# A nanobody against a Rhodobacterales DUF306 protein

A glycine sat in a helix at the heart of the binding site on the target, a DUF306 domain-containing protein from Rhodobacterales. Having no side chain, it left an open patch of helix that a binder could approach closely.

Target sequence: MLRAIALVPLLALLQCDKDETVAAYGAGGKIWRLQEIDRQPFQASATLSFSEEGRIAGEGPCNSYSGVQAAPYPWFEVKNLSATHMACPDLEAEGSYFAALMAMTQSEVSGDVLILRNEDGHEMVFTAAE

Starting nanobody (VHH) sequence: QVQLQESGGGLVQAGGSLRLSCKASGIISNINLMTWYRQAPGKERELVALIVGIDLTRTVDSVKGRFTISRDNVQNTVYLEMNNLKPEDTAVYYCNAKIGGSIESYWGQGTQVTVSS

This is the structural model for those sequences.
């Protein structure tokens, strides 16, 4: 029993390089435009893409950004978010966007709609763009 | 149910420095955006600086290189270090906190900064 269990977990680890993030479940290969936070229209422009396995990138209201998203679908977790340092009139909206994105813990993708949520009931709604 | 208390304001001569503090209390575990605003007499409130999480900071161009925002998570306090102060920096300074993912925010009462020429 113990020896067979140990061998089975080791073989399962050899299969862990498969992409299990939301990118593999329909979010990959698209540019996602933010429409709403908590059912309120977002008053600036923000995009999200799943640039490669375990990573995200996009354009915030003022700055391009990137980060790590390696949580398996339907989970969601942004880590190591970094961005360029341009000032623009939409800096407050950019701060709100990054703060919301970093607070999301769950994802749901269906066709051209991506919804991020957390346990407190907050949500971000994205739609696919070209 | 977050309460914010600003402190560290006062009267200072041009070229001087002040450090503002914003201490958060209450249910604070999910605060991930802290922002400093200021409002001069007869003007609209304006953004000064913000911090997302513990270290993603931004400042507006008018204070860039002079003001620095930082956060101490042990003391649940956000700071605004203000150097080379100018008379045009005179305002009531407010801190604002947002709980993660929320559009709801919490405001402090403000602290007066007066920079004499």
């Amino acid at each position: 029993m113990l020896r067979a269990i140990a061998l089975v977990p080791l073989l399962a680890l050899l299969q862990c390089d498969k992409d299990e993030t939301v990118a593999a479940y329909g979010a990959g290969g698209k540019i996602w435009r933010l429409q709403e936070i908590d059912r309120q229209p977002f008053q600036a422009s923000a995009t999200l893409s799943f640039s490669e396995e375990g990573r995200i990138a996009g354009e915030g209201p003022c700055n391009s950004y990137s980060g790590v998203q390696a949580a398996p679908y339907p989970w969601f977790e942004v880590k190591n978010l970094s961005a360029t340092h341009m000032a623009c009139p939409d800096l407050e909206a950019e701060g709100s966007y990054f703060a919301a994105l970093m607070a999301m813990t769950q994802s749901e993708v269906s066709g051209d709609v991506l919804i991020l949520r957390n346990e407190d009931g907050h949500e971000m709604v994205f739609t696919a763009a070209e | 149910q977050v309460q914010l208390q600003e402190s560290g304001g006062g009267l200072v001569q041009a070229g001087g420095s002040l450090r503002l503090s914003c201490k958060a209390s209450g249910i604070i575990s999910n605060i991930n955006l802290m922002t400093w605003y200021r409002q001069a007499p007869g003007k609209e409130r304006e953004l000064v600086a913000l911090i997302v999480g513990i270290d993603l900071t931004r400042t507006v161009d008018s204070v860039k290189g002079r003001f620095t925002i930082s956060r101490d998570n042990v003391q649940n306090t956000v700071y605004l270090e203000m150097n080379n102060l100018k008379p045009e920096d005179t305002a009531v300074y407010y801190c604002n906190a947002k709980i993660g993912g929320s559009i709801e925010s919490y405001w402090g009462q403000g602290t007066q900064v007066t920079v004499s020429s």

Every structure and binding outcome here came from computation, not from experiment. Residues were numbered sequentially along each chain, without an antibody numbering scheme.

The glycine was target G95. At the start, binder L33, L50, V52 and L56 together covered it and target L81, F98 and A99. Binder L47 lay against target L91 and E92, while binder S102 and I103 touched target H122 and Q40, respectively. Hydrogen bonds came from binder N30, N32, Y37, R58 and K98. Each mutant was made from the running best and compared with it, and all mutations were in the binder.

## CDR3 and the hydrophobic face of CDR2

G to L at position 101, in CDR3, had a negative predicted effect. The glycine had brushed a broad patch including target A99, A100, A103 and M104, whereas leucine settled against target A100. Binder R58 also gained a salt bridge to target E94. The added contacts did not pay off, perhaps because the loop needed the small size or backbone freedom of glycine.

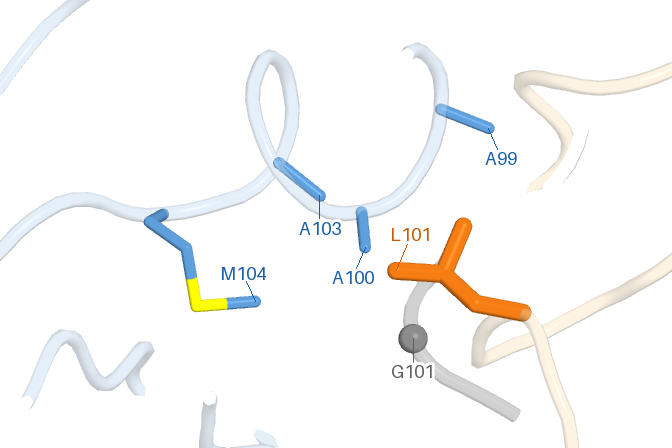
G to L at position 101, with the old binder laid onto the new pose, the old residue in gray, the new in orange, and target A99, A100, A103 and M104 in blue. These views use one predicted model apiece and draw its polar contacts as dashes; the discussion ignores those that don't recur across predictions.

With L to S at position 56, in CDR2, computed binding went down sharply. Leucine had rested against target L81 and F98, and the serine mutant could not be placed reliably on the target. A short, polar side chain probably left that hydrophobic patch poorly covered.

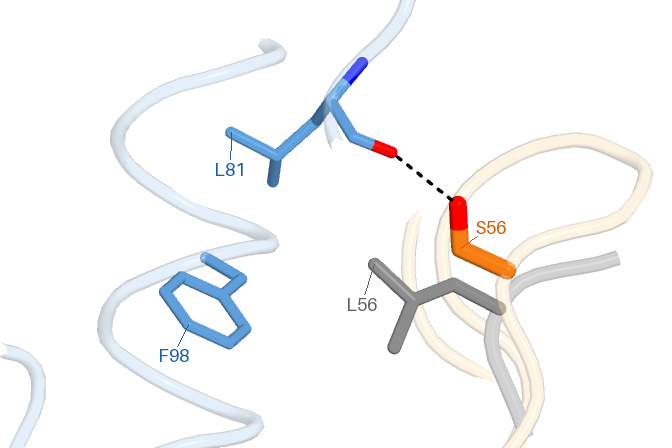
L to S at position 56, with target L81 and F98.

V to L at position 52, also in CDR2, had a strongly negative predicted effect. Valine had fitted against target G95, F98 and A99, but leucine yielded no dependable model of the complex. Since both are hydrophobic, shape was the likely problem: leucine reaches farther and may not have fitted so close to the helix.

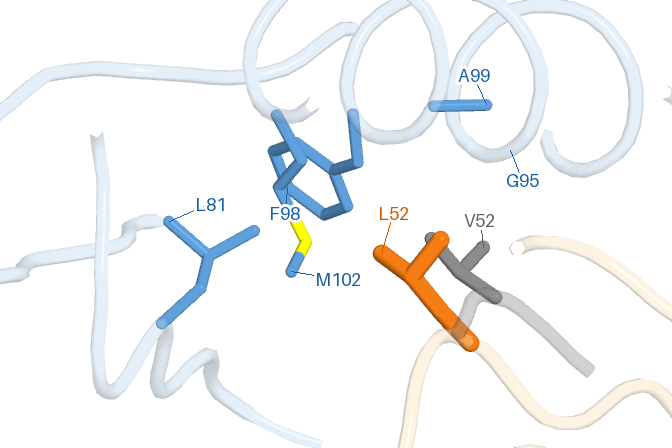
V to L at position 52, with target L81, G95, F98, A99 and M102.

I to T at position 103, in CDR3, sent computed binding up by a large margin, and this mutant became the running best. Threonine lay against target Q40 as isoleucine had, and its smaller, more polar side chain may have better suited that polar loop. Binder R58 gained a salt bridge to target E94, but the same bridge had appeared in the unsuccessful position 101 mutant, so it was no guarantee of improvement.

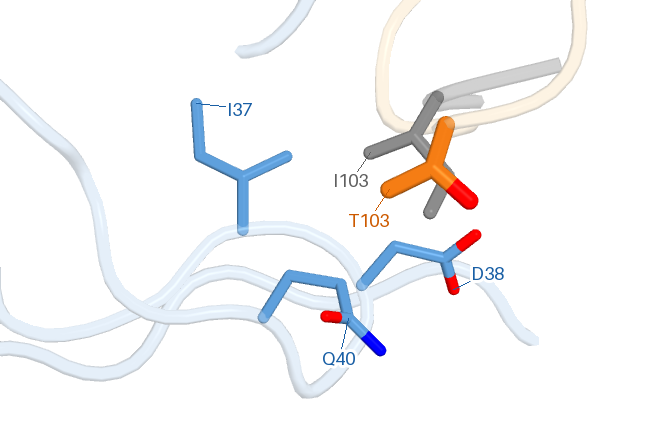
I to T at position 103, with target I37, D38 and Q40.

For G to A at position 100, in CDR3, the predicted effect was large and negative. Glycine had grazed target A99, A100, A103, M104, N118 and H122, while alanine kept only faint contact with target A103, N118 and H122. Even a methyl group may have pushed the loop off the helix or disfavored its backbone shape.

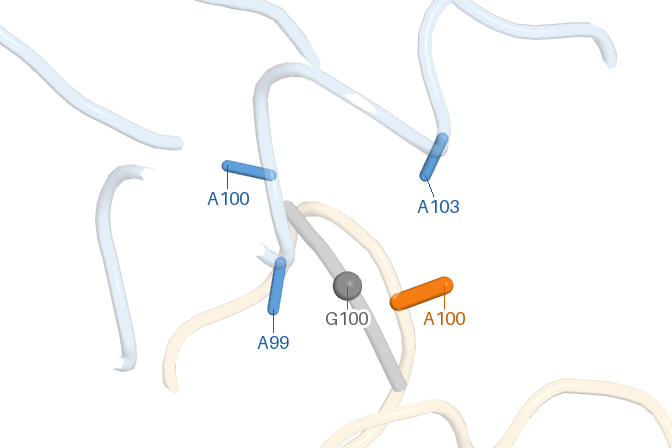
G to A at binder position 100, with target A99, A100 and A103.

## The polar rim of the interface

Computed binding went down steeply after R to P at position 58, in CDR2. Arginine had hydrogen-bonded to the backbone of target T84, leaned on L91 and formed the salt bridge with E94. Proline kept only the L91 contact. Binder L47 also lost touch with target L91, and binder K64 lost a hydrogen bond to the backbone of target H85. Proline cannot donate hydrogen bonds, and its ring may also have distorted the neighboring backbone.

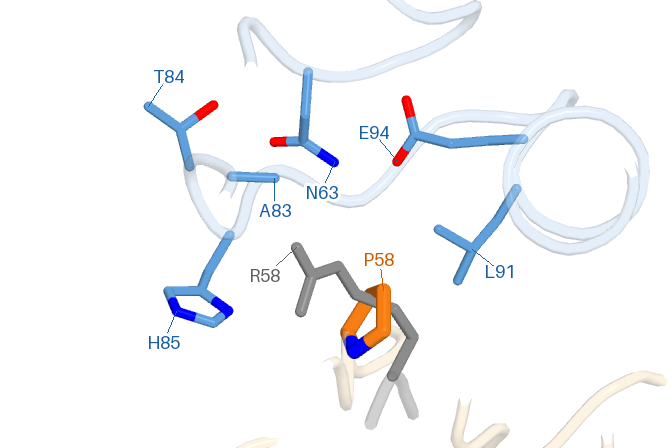
R to P at position 58, with target T84, H85, L91 and E94.

N to I at position 32, in CDR1, had a strongly negative predicted effect. Asparagine had both touched target A99 and hydrogen-bonded to its backbone. Isoleucine contacted target A99 and A103 but lacked that bond, and the contacts of binder L47 with target E92 and binder T103 with target Q40 disappeared. Extra hydrophobic surface seemed a poor substitute for a well-placed amide.

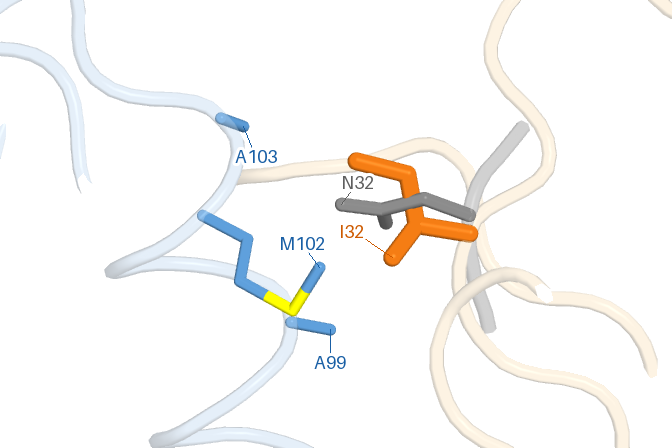
N to I at position 32, with target A99, M102 and A103.

S to P at position 102, in CDR3, drove computed binding far down. Serine had sat against target H122, whereas proline met target I37. Binder R58 gained contacts with target H85 but lost its salt bridge, and binder N32 and K64 lost their hydrogen bonds to the target backbone. Such scattered changes suggested that stiffening CDR3 had shifted the whole nanobody.

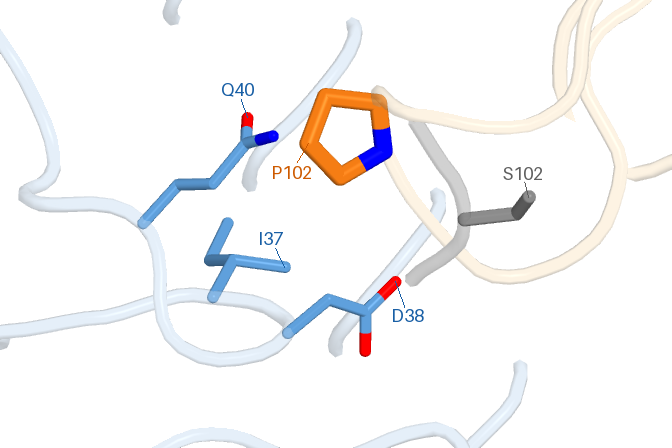
S to P at position 102, with the old binder laid onto the new pose beside target I37, D38 and Q40.

R to Q at position 58 had a positive predicted effect and joined T103 in the running best. Glutamine kept the hydrogen bond to the target T84 backbone and the contact with L91, while trading the E94 salt bridge for a hydrogen bond to target H85. The backbone of binder T57 also bonded to H85, although binder T103 slipped off target Q40. A shorter, neutral side chain may have let CDR2 settle better against this target loop.

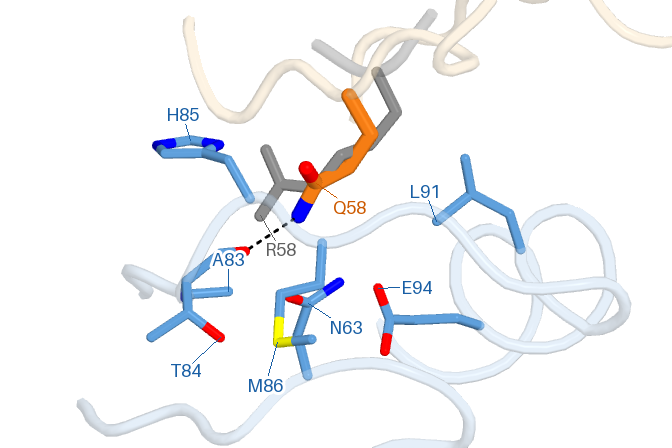
R to Q at position 58, with target T84, H85, L91 and E94.

## Side chains over the helix glycine

After L to F at position 50, in CDR2, computed binding was essentially unchanged, and the running best kept leucine. Both side chains lay against target L91 and G95. The position evidently had room for an aromatic ring but drew no clear benefit from it.

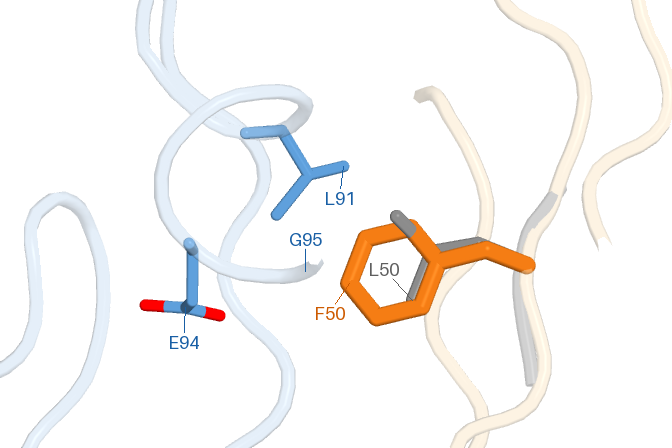
L to F at position 50, with target L91, E94 and G95.

The predicted effect of L to K at position 50 was strongly negative. Where leucine had covered target L91 and G95, lysine gave no trustworthy arrangement of the complex. Burying a charge against this nonpolar patch was the probable cost.

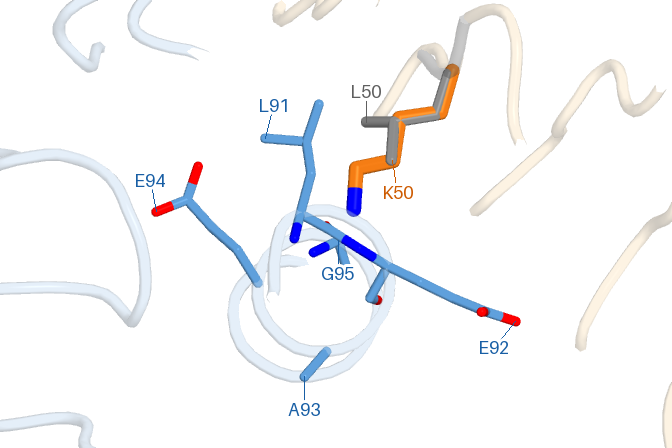
L to K at position 50, with the mutant laid onto the earlier design's pose beside target L91, E92, E94 and G95.

L to R at position 50 also took computed binding far down. Again no reliable complex emerged to compare with the leucine contacts at target L91 and G95. The nearby target E92 and E94 rescued neither positive residue. Together with the tolerance of phenylalanine, this suggested that the position needed a hydrophobic side chain.

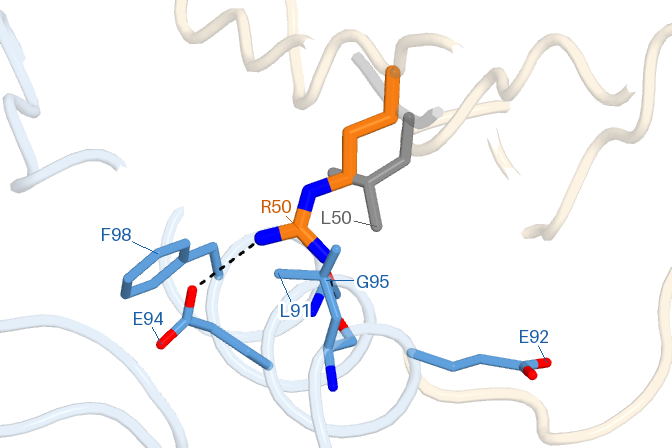
L to R at position 50, with target L91, E92, E94, G95 and F98.

Computed binding went down with L to H at position 33, in CDR1. Histidine touched target G95 and A99 just as leucine had, so the contacts alone did not explain the loss. A flat, polar ring may have matched this nonpolar stretch of helix less well.

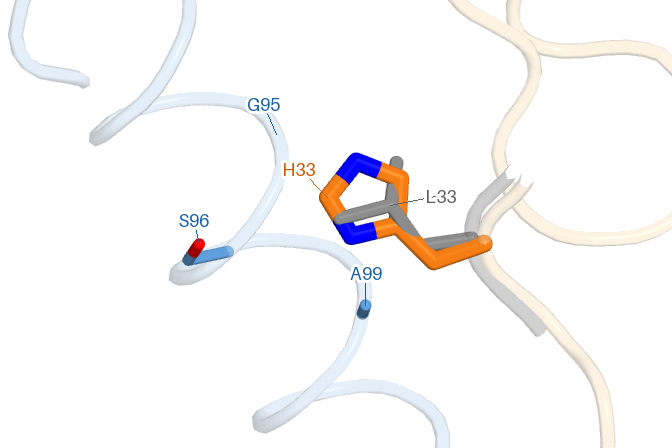
L to H at position 33, with target G95, S96 and A99.

## The flanks of CDR3 and CDR2

I to R at position 99, in CDR3, had a positive predicted effect and was carried into the running best. Neither residue made a lasting contact with the target, so direct contacts offered no explanation. An indirect influence on loop shape, or on attraction to the acidic target, was possible.

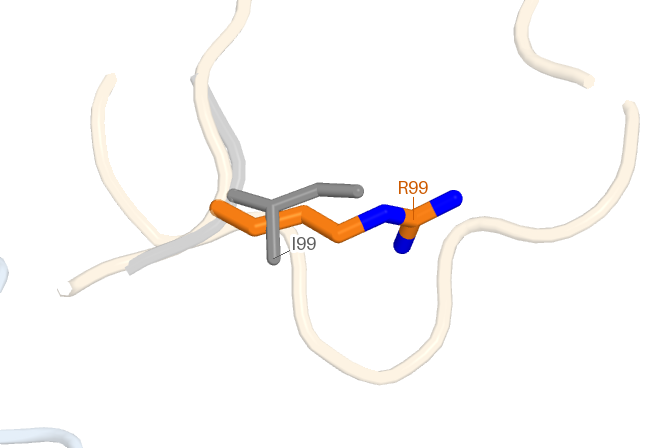
I to R at position 99, with no target residue near enough to draw.

T to I at position 57, in CDR2, left computed binding about level, and threonine stayed. Both residues hydrogen-bonded to target H85 through their own backbone, which probably explained why the side chain mattered little.

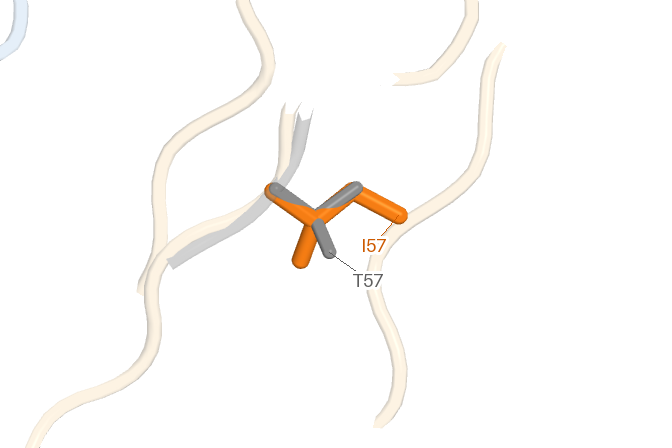
T to I at position 57, with no target residue within drawing range.

Q to R at position 58, which restored the starting residue, had a negative predicted effect, so glutamine remained. In the running best, glutamine had hydrogen-bonded to target H85, E94 and the T84 backbone while touching L91. Arginine kept the T84 and L91 contacts and formed the E94 salt bridge, but dropped the H85 bond. The backbone hydrogen bonds from binder T57 to target H85 and from binder G101 to target H122 also vanished. This supported the inference that a wider hydrogen-bond network was worth more here than the charge pair.

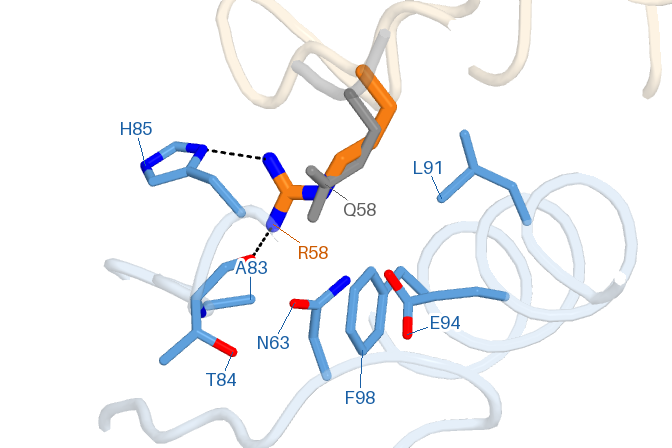
Q to R at position 58, with target T84, H85, L91 and E94.

## The whole interface

The best design overall combined I to T at position 103, R to Q at position 58 and I to R at position 99. Its computed binding was far above that of the start, and its interface was predicted with confidence. In that model, binder T103 again touched target Q40 and also made a backbone hydrogen bond to target D38.

Final sequence: QVQLQESGGGLVQAGGSLRLSCKASGIISNINLMTWYRQAPGKERELVALIVGIDLTQTVDSVKGRFTISRDNVQNTVYLEMNNLKPEDTAVYYCNAKRGGSTESYWGQGTQVTVSS

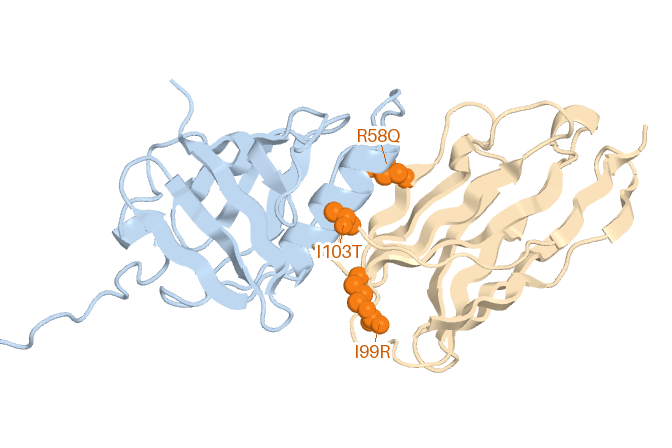
The whole final complex, with the target in pale blue, the binder in pale orange and the side chains that differ from the start as orange spheres.

The predictions favored a closely fitted hydrophobic center over target G95, F98, A99 and L81. On the binder, that meant leucine at 33 and 56, compact valine at 52, and leucine or phenylalanine at 50.

Around that center, they favored neutral amides: binder N32 for the backbone of target A99, and binder Q58 for target T84, H85 and E94. Binder N30, Y37 and K98 hydrogen-bonded to target D120, E92 and S96, respectively, but were never varied. CDR3 did best with glycine at 100 and 101, serine at 102 and threonine at 103, along with arginine at 99, whose benefit remained unexplained.

The predictions argued against positive charge at binder position 50, polar replacements at 33 or 56, added bulk at 52, 100 or 101, a hydrophobic substitute for the amide at 32, and proline at 58 or 102.